Q: The target is a cupin type-2 domain-containing protein from Halotalea alkalilenta.

Target sequence: MKAPLPLAPQRFEFFTPAGGVPNNPRLPLLLYSQIVPAGIVDRASYFERLFRANGWPPQWRWGMFDFDHYHPNTHEALGVFSGSAEVRLGGEQGRTIELRAGDALLIPAGVGHRALAAADHFSMVGAYPTGYSPETLRDTEVDRLAAARRSIAALPMPCSDPVLGPGELRRFWPSS

Starting minibinder: MLRKSFAEAVAEYAREGFRVSAEDIRRAYEEYQALRRRGVSFNDAAQRVSKYFKSHPDLYAFLRIFGLLD

Predicted starting complex, target first:
Amino acid sequence: MKAPLPLAPQRFEFFTPAGGVPNNPRLPLLLYSQIVPAGIVDRASYFERLFRANGWPPQWRWGMFDFDHYHPNTHEALGVFSGSAEVRLGGEQGRTIELRAGDALLIPAGVGHRALAAADHFSMVGAYPTGYSPETLRDTEVDRLAAARRSIAALPMPCSDPVLGPGELRRFWPSS
Amino acid sequence: MLRKSFAEAVAEYAREGFRVSAEDIRRAYEEYQALRRRGVSFNDAAQRVSKYFKSHPDLYAFLRIFGLLD
Repeated sequence: MKAPLPLAPQRFEFFTPAGGVPNNPRLPLLLYSQIVPAGIVDRASYFERLFRANGWPPQWRWGMFDFDHYHPNTHEALGVFSGSAEVRLGGEQGRTIELRAGDALLIPAGVGHRALAAADHFSMVGAYPTGYSPETLRDTEVDRLAAARRSIAALPMPCSDPVLGPGELRRFWPSS
Repeated sequence: MLRKSFAEAVAEYAREGFRVSAEDIRRAYEEYQALRRRGVSFNDAAQRVSKYFKSHPDLYAFLRIFGLLD
């Protein structure tokens, strides 16, 4: 079951608010490209086992909403098990990337994200640190931004990287 | 498939802590089923009914409890 871990995830910095999403002033978003080992047929179960083993119990299997949204109360791990999508990260003037089956994404609390287009039954496993379940806010809920920023700033460092495991997240996410 | 009644499914949804009204669940269910009968994919149908739910866990619980997962 064990495959070579990726050397390092790609980092995206969305440190300033944009278009009604607060983003995250300290924590980069992490993209782990093509981390499912060759020969795994059931990628969804692979991601669920991986995330659960690393303290991010999975909660759902679906795609990504097609509106800009963020989670003020938790970080989010995503594992793409089918298809592909063009997604926008970081809100209105953020980055567009392609997600494909085998990719994983760690989204810091507050970072905006949305699907722009999806193909071939795009589907993901969604997971959160133990004890967390996401609130979802849209870019249009600007009256919630001040409270959202306080919630984002108060979140503890997760114990483990959802992909790389215990102790590894501190390589990329600074301590408060 | 012999499962629970719609009312029992709504009760189960509420017991799991999700707070979508029974009327919105009924509307979501009817809209989803109509879309699927017309050949709309699982993901696209779920996207269209997502307006009734607050987050991914809420939507996924609906799909699971009402027997709608693909």

All structures and effects here are predicted by a model, and no binding has been measured.

The first trial is p.Ser50Val + p.Tyr60Ala. Binder Ser50 rests against target Phe65, and binder Tyr60 against target Trp60 and Arg61. What happens?

A: Predicted affinity falls sharply, and the binder cannot be placed reliably. Losing the tyrosine ring may remove important packing, though the valine could also be responsible. The starting design remains the parent sequence.

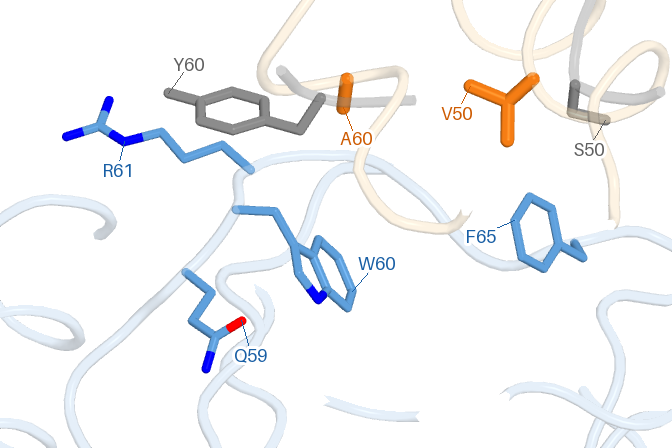
p.Ser50Val + p.Tyr60Ala overlaid on the parent pose near target Trp60, Arg61 and Phe65, with old side chains gray, new ones orange and target residues blue. The close-ups each come from a single predicted structure, whose polar contacts are dashed; some don't hold up in repeat predictions, and the text doesn't count them.

Q: What about p.Phe42Tyr, where the binder's phenylalanine lies against target Trp62?

A: This is expected to help, and it enters the parent sequence. Tyrosine keeps the aromatic contact with Trp62. No new interaction explains what its hydroxyl adds.

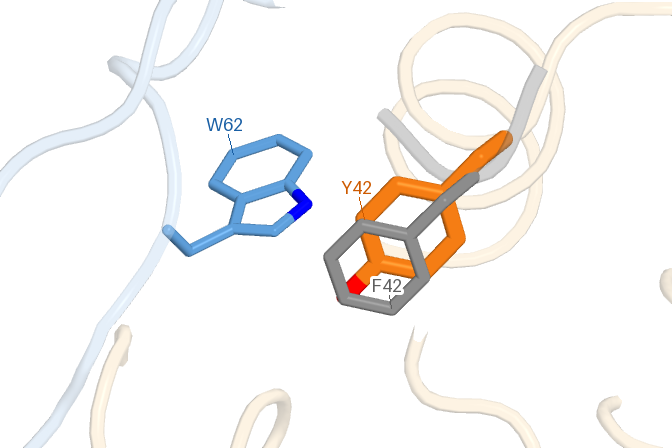
p.Phe42Tyr beside target Trp62.

Q: Next is p.Val20Ser + p.His56Glu. Binder Val20 has no consistent target contact, while His56 packs against target Trp60, Trp62 and Phe65 and hydrogen-bonds to the Gly63 backbone. How does the pair fare?

A: Predicted affinity rises, and both mutations join the parent sequence. Glu56 keeps the Trp60 and Phe65 contacts and hydrogen-bonds to target His69, His71 and Thr136, despite the nearby negative charge of target Glu76. Binder Leu59 also gains contact with Phe65, while Ser20 has no steady partner. The new bonds could contribute, but this trial cannot separate the mutations.

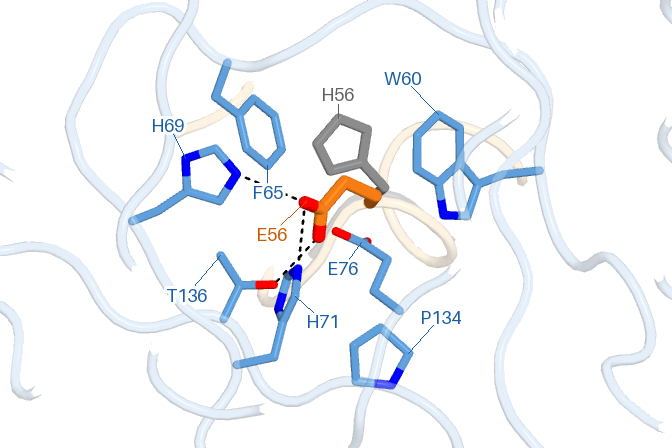
p.His56Glu among target Trp60, Phe65, His69, His71, Glu76 and Thr136.

Q: Binder Gln47 lies against target Trp62, Phe65 and Asp66 and hydrogen-bonds to the backbone of Met64 and Asp66. Binder Leu63 grazes Trp62. What does p.Gln47Ala + p.Leu63Pro do?

A: It is expected to hurt badly and is dropped. No dependable pose emerges. Alanine lacks the bonding amide and proline can disrupt the fourth helix, so either could be the cause.

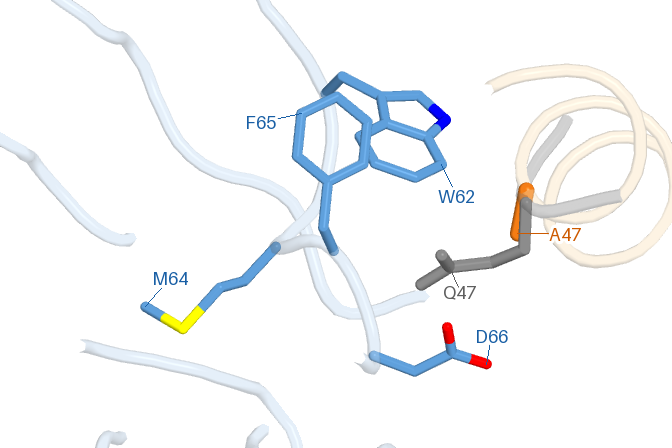
p.Gln47Ala overlaid on the parent pose near target Trp62, Met64, Phe65 and Asp66.

Q: And p.Ser50Ala + p.Lys54Gly? Binder Ser50 contacts target Phe65, and Lys54, in a loop, just brushes target Thr136.

A: Predicted affinity is about unchanged, so the parent sequence stands. Ala50 still meets Phe65, and Gly54 forms a backbone-to-backbone hydrogen bond with Thr136. The serine hydroxyl seems dispensable, unless the two effects offset each other.

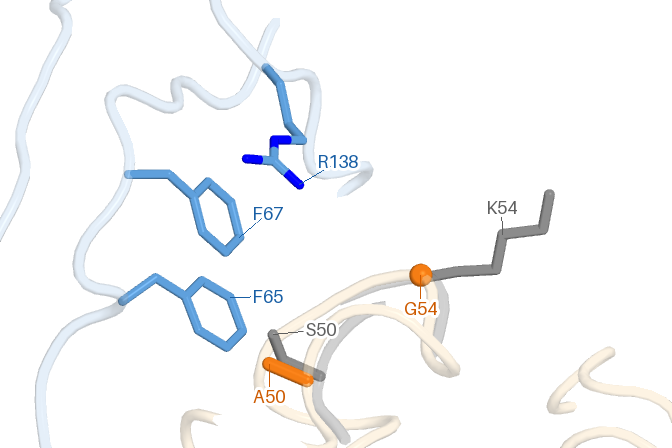
p.Ser50Ala + p.Lys54Gly with target Phe65, Phe67 and Arg138.

Q: What does p.Leu63Gln do to the binder position that skims target Trp62?

A: Predicted affinity falls, and the leucine stays. Glutamine still skims Trp62, but binder Tyr42 loses its packing there and binder Leu59 loses target Phe65. The hydrophobic leucine may hold these neighbours in place.

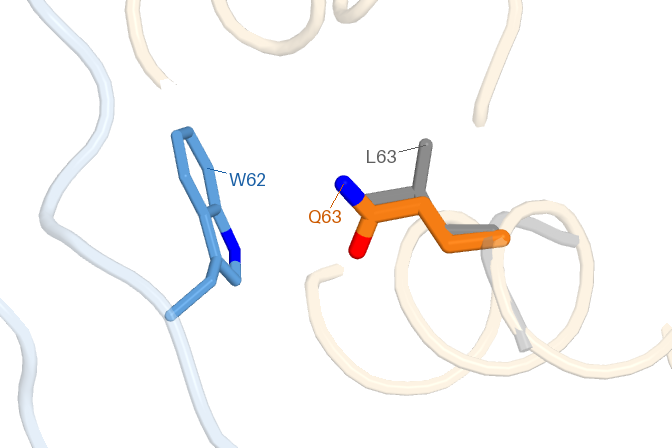
p.Leu63Gln near target Trp62.

Q: Binder Asn43 now lightly touches target Trp62, His121 and Phe122. How does p.Asn43Val do?

A: It is expected to hurt and is not kept. Valine makes similarly faint contacts with target Trp62, Phe122 and Ser123, which explain little. Its branched side chain cannot hydrogen-bond and may suit this edge less well.

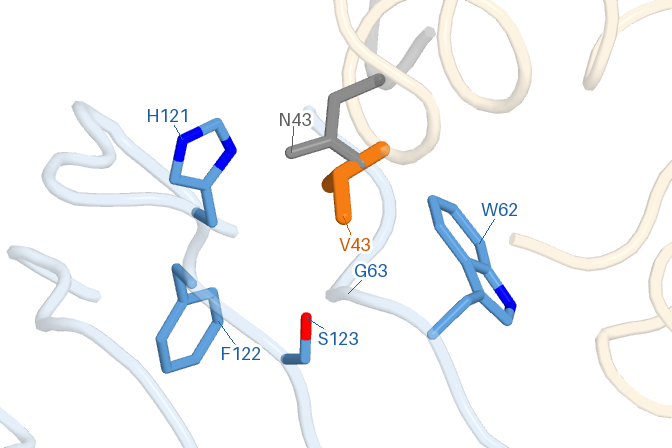
p.Asn43Val near target Trp62, His121, Phe122 and Ser123.

Q: The next trial is p.Glu56Ala. The binder's glutamate packs against target Trp60 and Phe65 and bonds to His69, His71 and Thr136. What is the result?

A: There is little predicted difference, and Glu56 remains. Alanine keeps the aromatic contacts without the hydrogen bonds, and binder Leu59 slips off Phe65. The bonds apparently bring little net benefit, perhaps because burying a charge near target Glu76 has a cost.

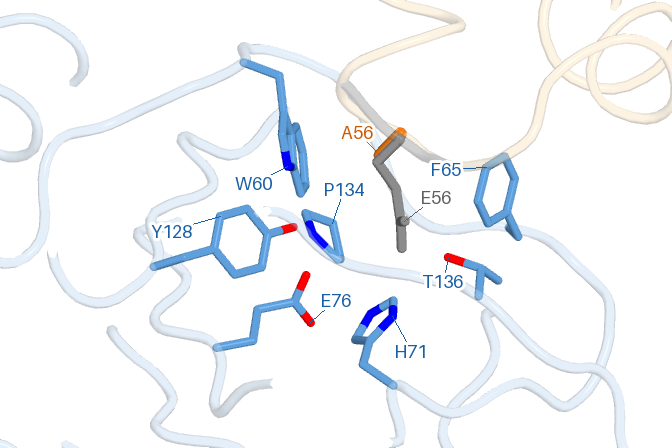
p.Glu56Ala with target Trp60, Phe65, His71, Glu76 and Thr136.

Q: What about p.Lys51Ser + p.Glu56Ile? Binder Lys51 only just reaches target Arg138, and Glu56 has the same aromatic and polar partners.

A: Predicted affinity falls, leaving the parent sequence as it is. Ser51 has no lasting contact, Ile56 packs against target Trp60, Trp62 and Phe65, and binder Leu59 loses Phe65. Since alanine is tolerated at 56, missing hydrogen bonds are an unlikely explanation. The branched isoleucine or the loss of lysine may matter more.

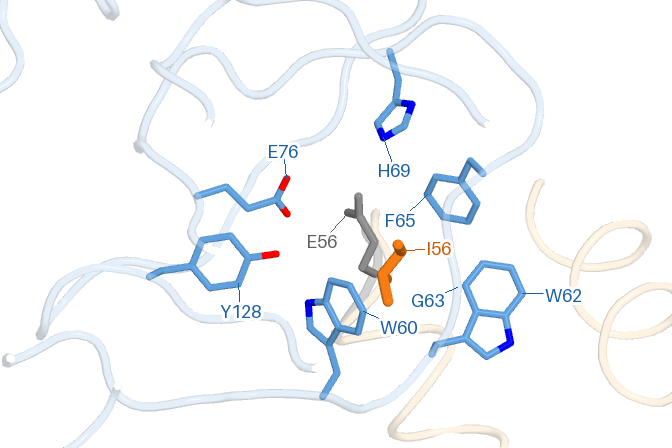
p.Glu56Ile among target Trp60, Trp62, Phe65, His69 and Glu76.

Q: Binder Arg19 brushes target Pro134, and Leu59 sits against target Trp62 and Phe65. How does p.Arg19Pro + p.Leu59Arg turn out?

A: A large fall in affinity is predicted, and the pair is discarded. Pro19 makes no steady contact, while Arg59 still meets both rings. Placing a charge in this hydrophobic patch is plausibly costly, though proline may also distort its loop.

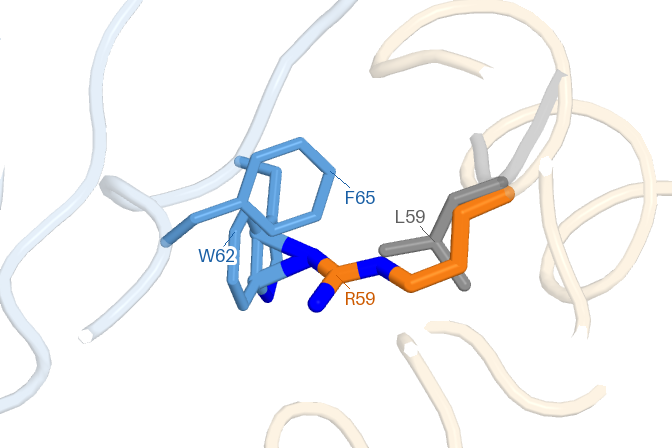
p.Leu59Arg against target Trp62 and Phe65.

Q: What happens with p.Tyr60Lys, at the binder ring that lies against target Trp60 and Arg61?

A: Predicted affinity falls steeply, and the model finds no convincing placement. Tyr60 stays. Lysine, like alanine, lacks a broad ring to lay on this target strand, and its charge may also clash with Arg61.

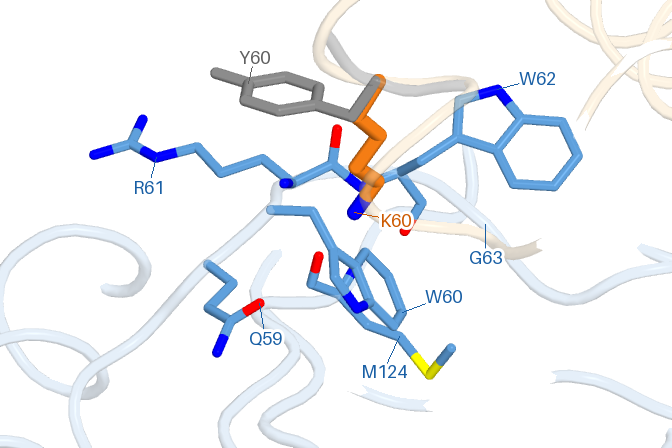
p.Tyr60Lys overlaid on the parent pose near target Trp60, Arg61 and Trp62.

Q: And p.Glu56Asp, shortening the binder side chain that reaches target His69, His71 and Thr136?

A: Predicted affinity holds about level, so the parent sequence is retained. Asp56 packs against target Trp60, Trp62 and Phe65, bonds to Trp62 instead, and remains close to Glu76. Binder Ser55 gains hydrogen bonds to target Thr136 and the Pro134 backbone, while binder Tyr42 and Leu59 lose Trp62 and Phe65 respectively. Gains and losses may cancel.

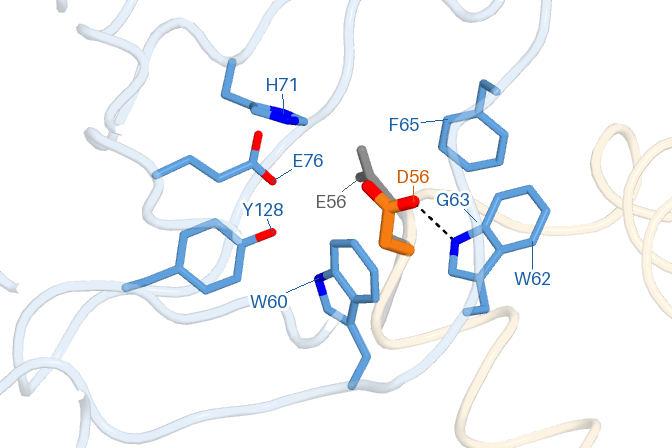
p.Glu56Asp among target Trp60, Trp62, Phe65, His71 and Glu76.

Q: Next comes p.Arg19Gly + p.Gln47Met. Binder Arg19 grazes target Pro134, and Gln47 bonds to the target backbone at Met64 and Asp66. What is predicted?

A: The pair is expected to hurt and is set aside. Gly19 has no regular contact. Met47 packs against target Trp62, Phe65 and Asp66 without the hydrogen bonds, and binder Tyr42 and Leu59 again lose Trp62 and Phe65 respectively. The missing amide is a likely cause, but the glycine may contribute.

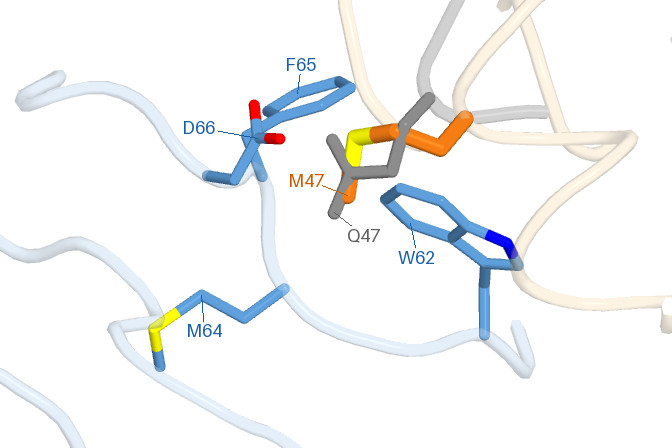
p.Gln47Met with target Trp62, Met64, Phe65 and Asp66.

Q: Binder Tyr42 rests on target Trp62, and Pro57 contacts target Trp60 and Pro134. What comes of p.Tyr42Arg + p.Pro57Phe?

A: Predicted affinity falls a long way, and neither is kept. Arg42 has no stable contact, while Phe57 leaves Trp60 and meets target Gln59, Ser133 and Pro134. Both mutations give up packing on a tryptophan, so either could account for it.

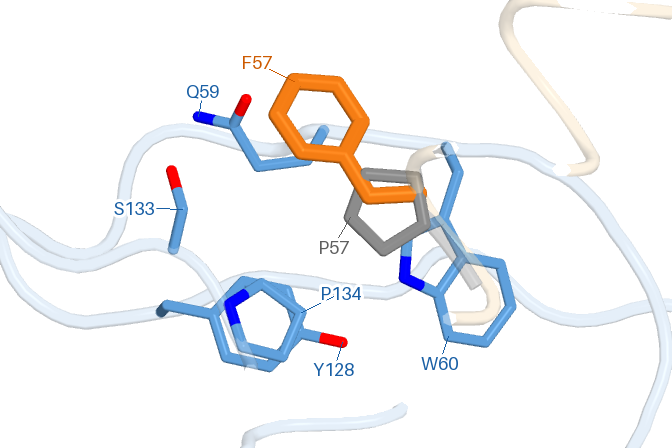
p.Pro57Phe near target Gln59, Trp60, Ser133 and Pro134.

Q: What about p.Ala46Gly, where the binder's methyl group presses against target Trp62?

A: It is expected to help, and Gly46 becomes part of the parent sequence. Glycine has only faint contact with Trp62, while binder Tyr42 now also packs against target His121. Although glycine usually destabilizes a helix, removing the methyl may let the tryptophan settle more comfortably.

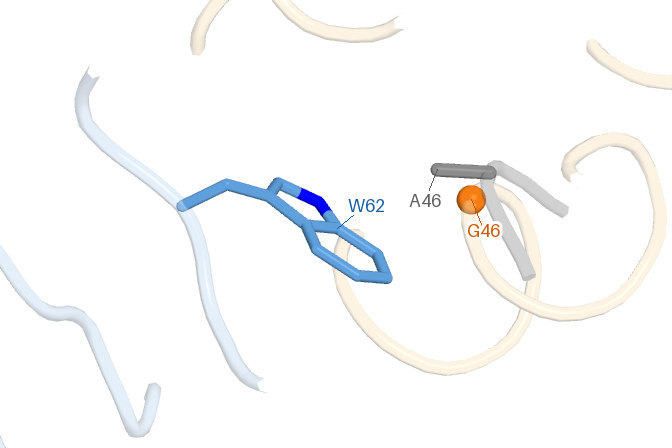
p.Ala46Gly beside target Trp62.

Q: On this parent sequence, what does p.Gln47Met do alone? The binder's glutamine still bonds to the backbone of target Met64 and Asp66.

A: Predicted affinity falls, so Gln47 stays. Methionine preserves the packing but loses those bonds, and a new one from binder Asn43 to the target Phe122 backbone does not make up the difference. This suggests the amide itself matters.

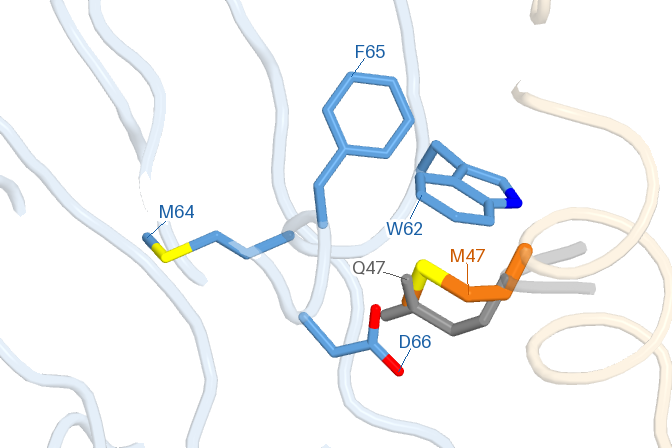
p.Gln47Met alone, with target Trp62, Met64, Phe65 and Asp66.

Q: How does p.Gln47Leu + p.Ser55Glu fare? Binder Gln47 has those same backbone bonds, and Ser55 lightly touches target Phe65, Pro134 and Thr136.

A: It is expected to hurt severely and is dropped, with the binder's position left uncertain. Leucine lacks the amide, like the other replacements at 47, and the larger, charged glutamate may add to the damage.

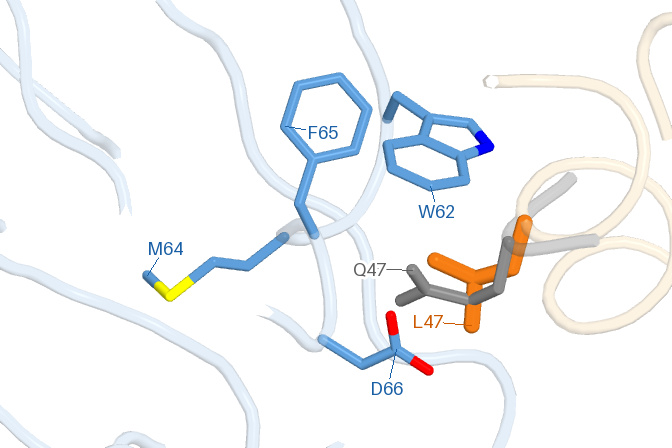
p.Gln47Leu overlaid on the parent pose near target Trp62, Met64, Phe65 and Asp66.

Q: And p.Pro57Tyr, replacing the binder proline that sits against target Trp60 and Pro134?

A: Predicted affinity falls heavily, and the proline remains. Tyr57 keeps both contacts, and it also packs against and bonds to target Gln59. Binder Lys54 gains a backbone bond to target Thr136. Binder Glu56 loses its bonds to target His71 and Thr136, instead meeting Trp62 and bonding to the Phe65 backbone. A bulky ring may shift the fit, or proline may be needed to shape the start of this helix.

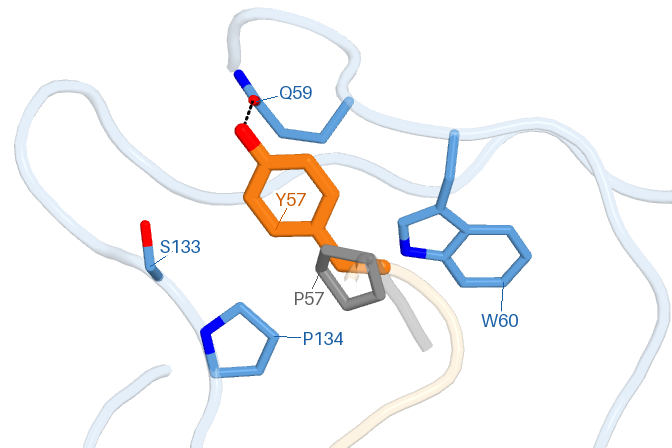
p.Pro57Tyr with target Gln59, Trp60, Ser133 and Pro134.

Q: Which design is best overall?

A: It carries p.Val20Ser + p.Phe42Tyr + p.Ala46Gly + p.His56Glu. Its predicted affinity is far above that of the start, and its interface is modelled with confidence.

Final sequence: MLRKSFAEAVAEYAREGFRSSAEDIRRAYEEYQALRRRGVSYNDAGQRVSKYFKSEPDLYAFLRIFGLLD

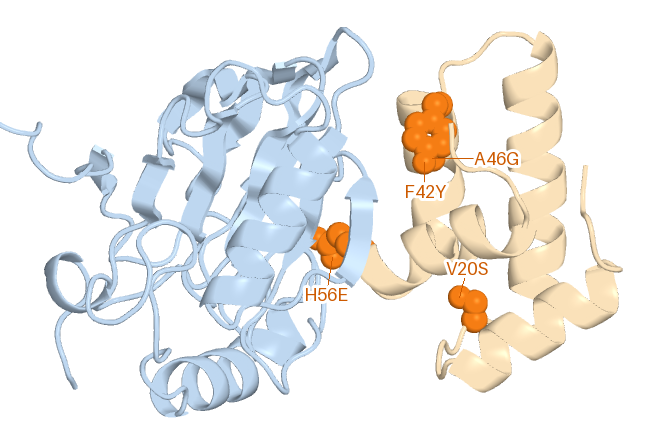
The final complex, with the target pale blue, the binder pale orange and side chains that differ from the start as orange spheres.

Q: What does this target want from a binder?

A: The predictions favor close packing around the target's Trp60, Trp62 and Phe65, together with hydrogen bonds to its backbone at Met64 and Asp66. On the binder, that means glutamine at 47 for those bonds, tyrosine at 42 and 60, and compact proline at 57. They favor glycine at 46, leucine at 63 and asparagine over valine at 43. Paired mutations also suggest leucine at 59 and a small residue at 50. Position 56 accepts glutamate, aspartate or alanine about equally.

They disfavor hydrophobic replacements for Gln47, large rings at 57, and positive charges in place of the residues covering the target's aromatic patch. Extra contacts alone do not ensure higher predicted affinity.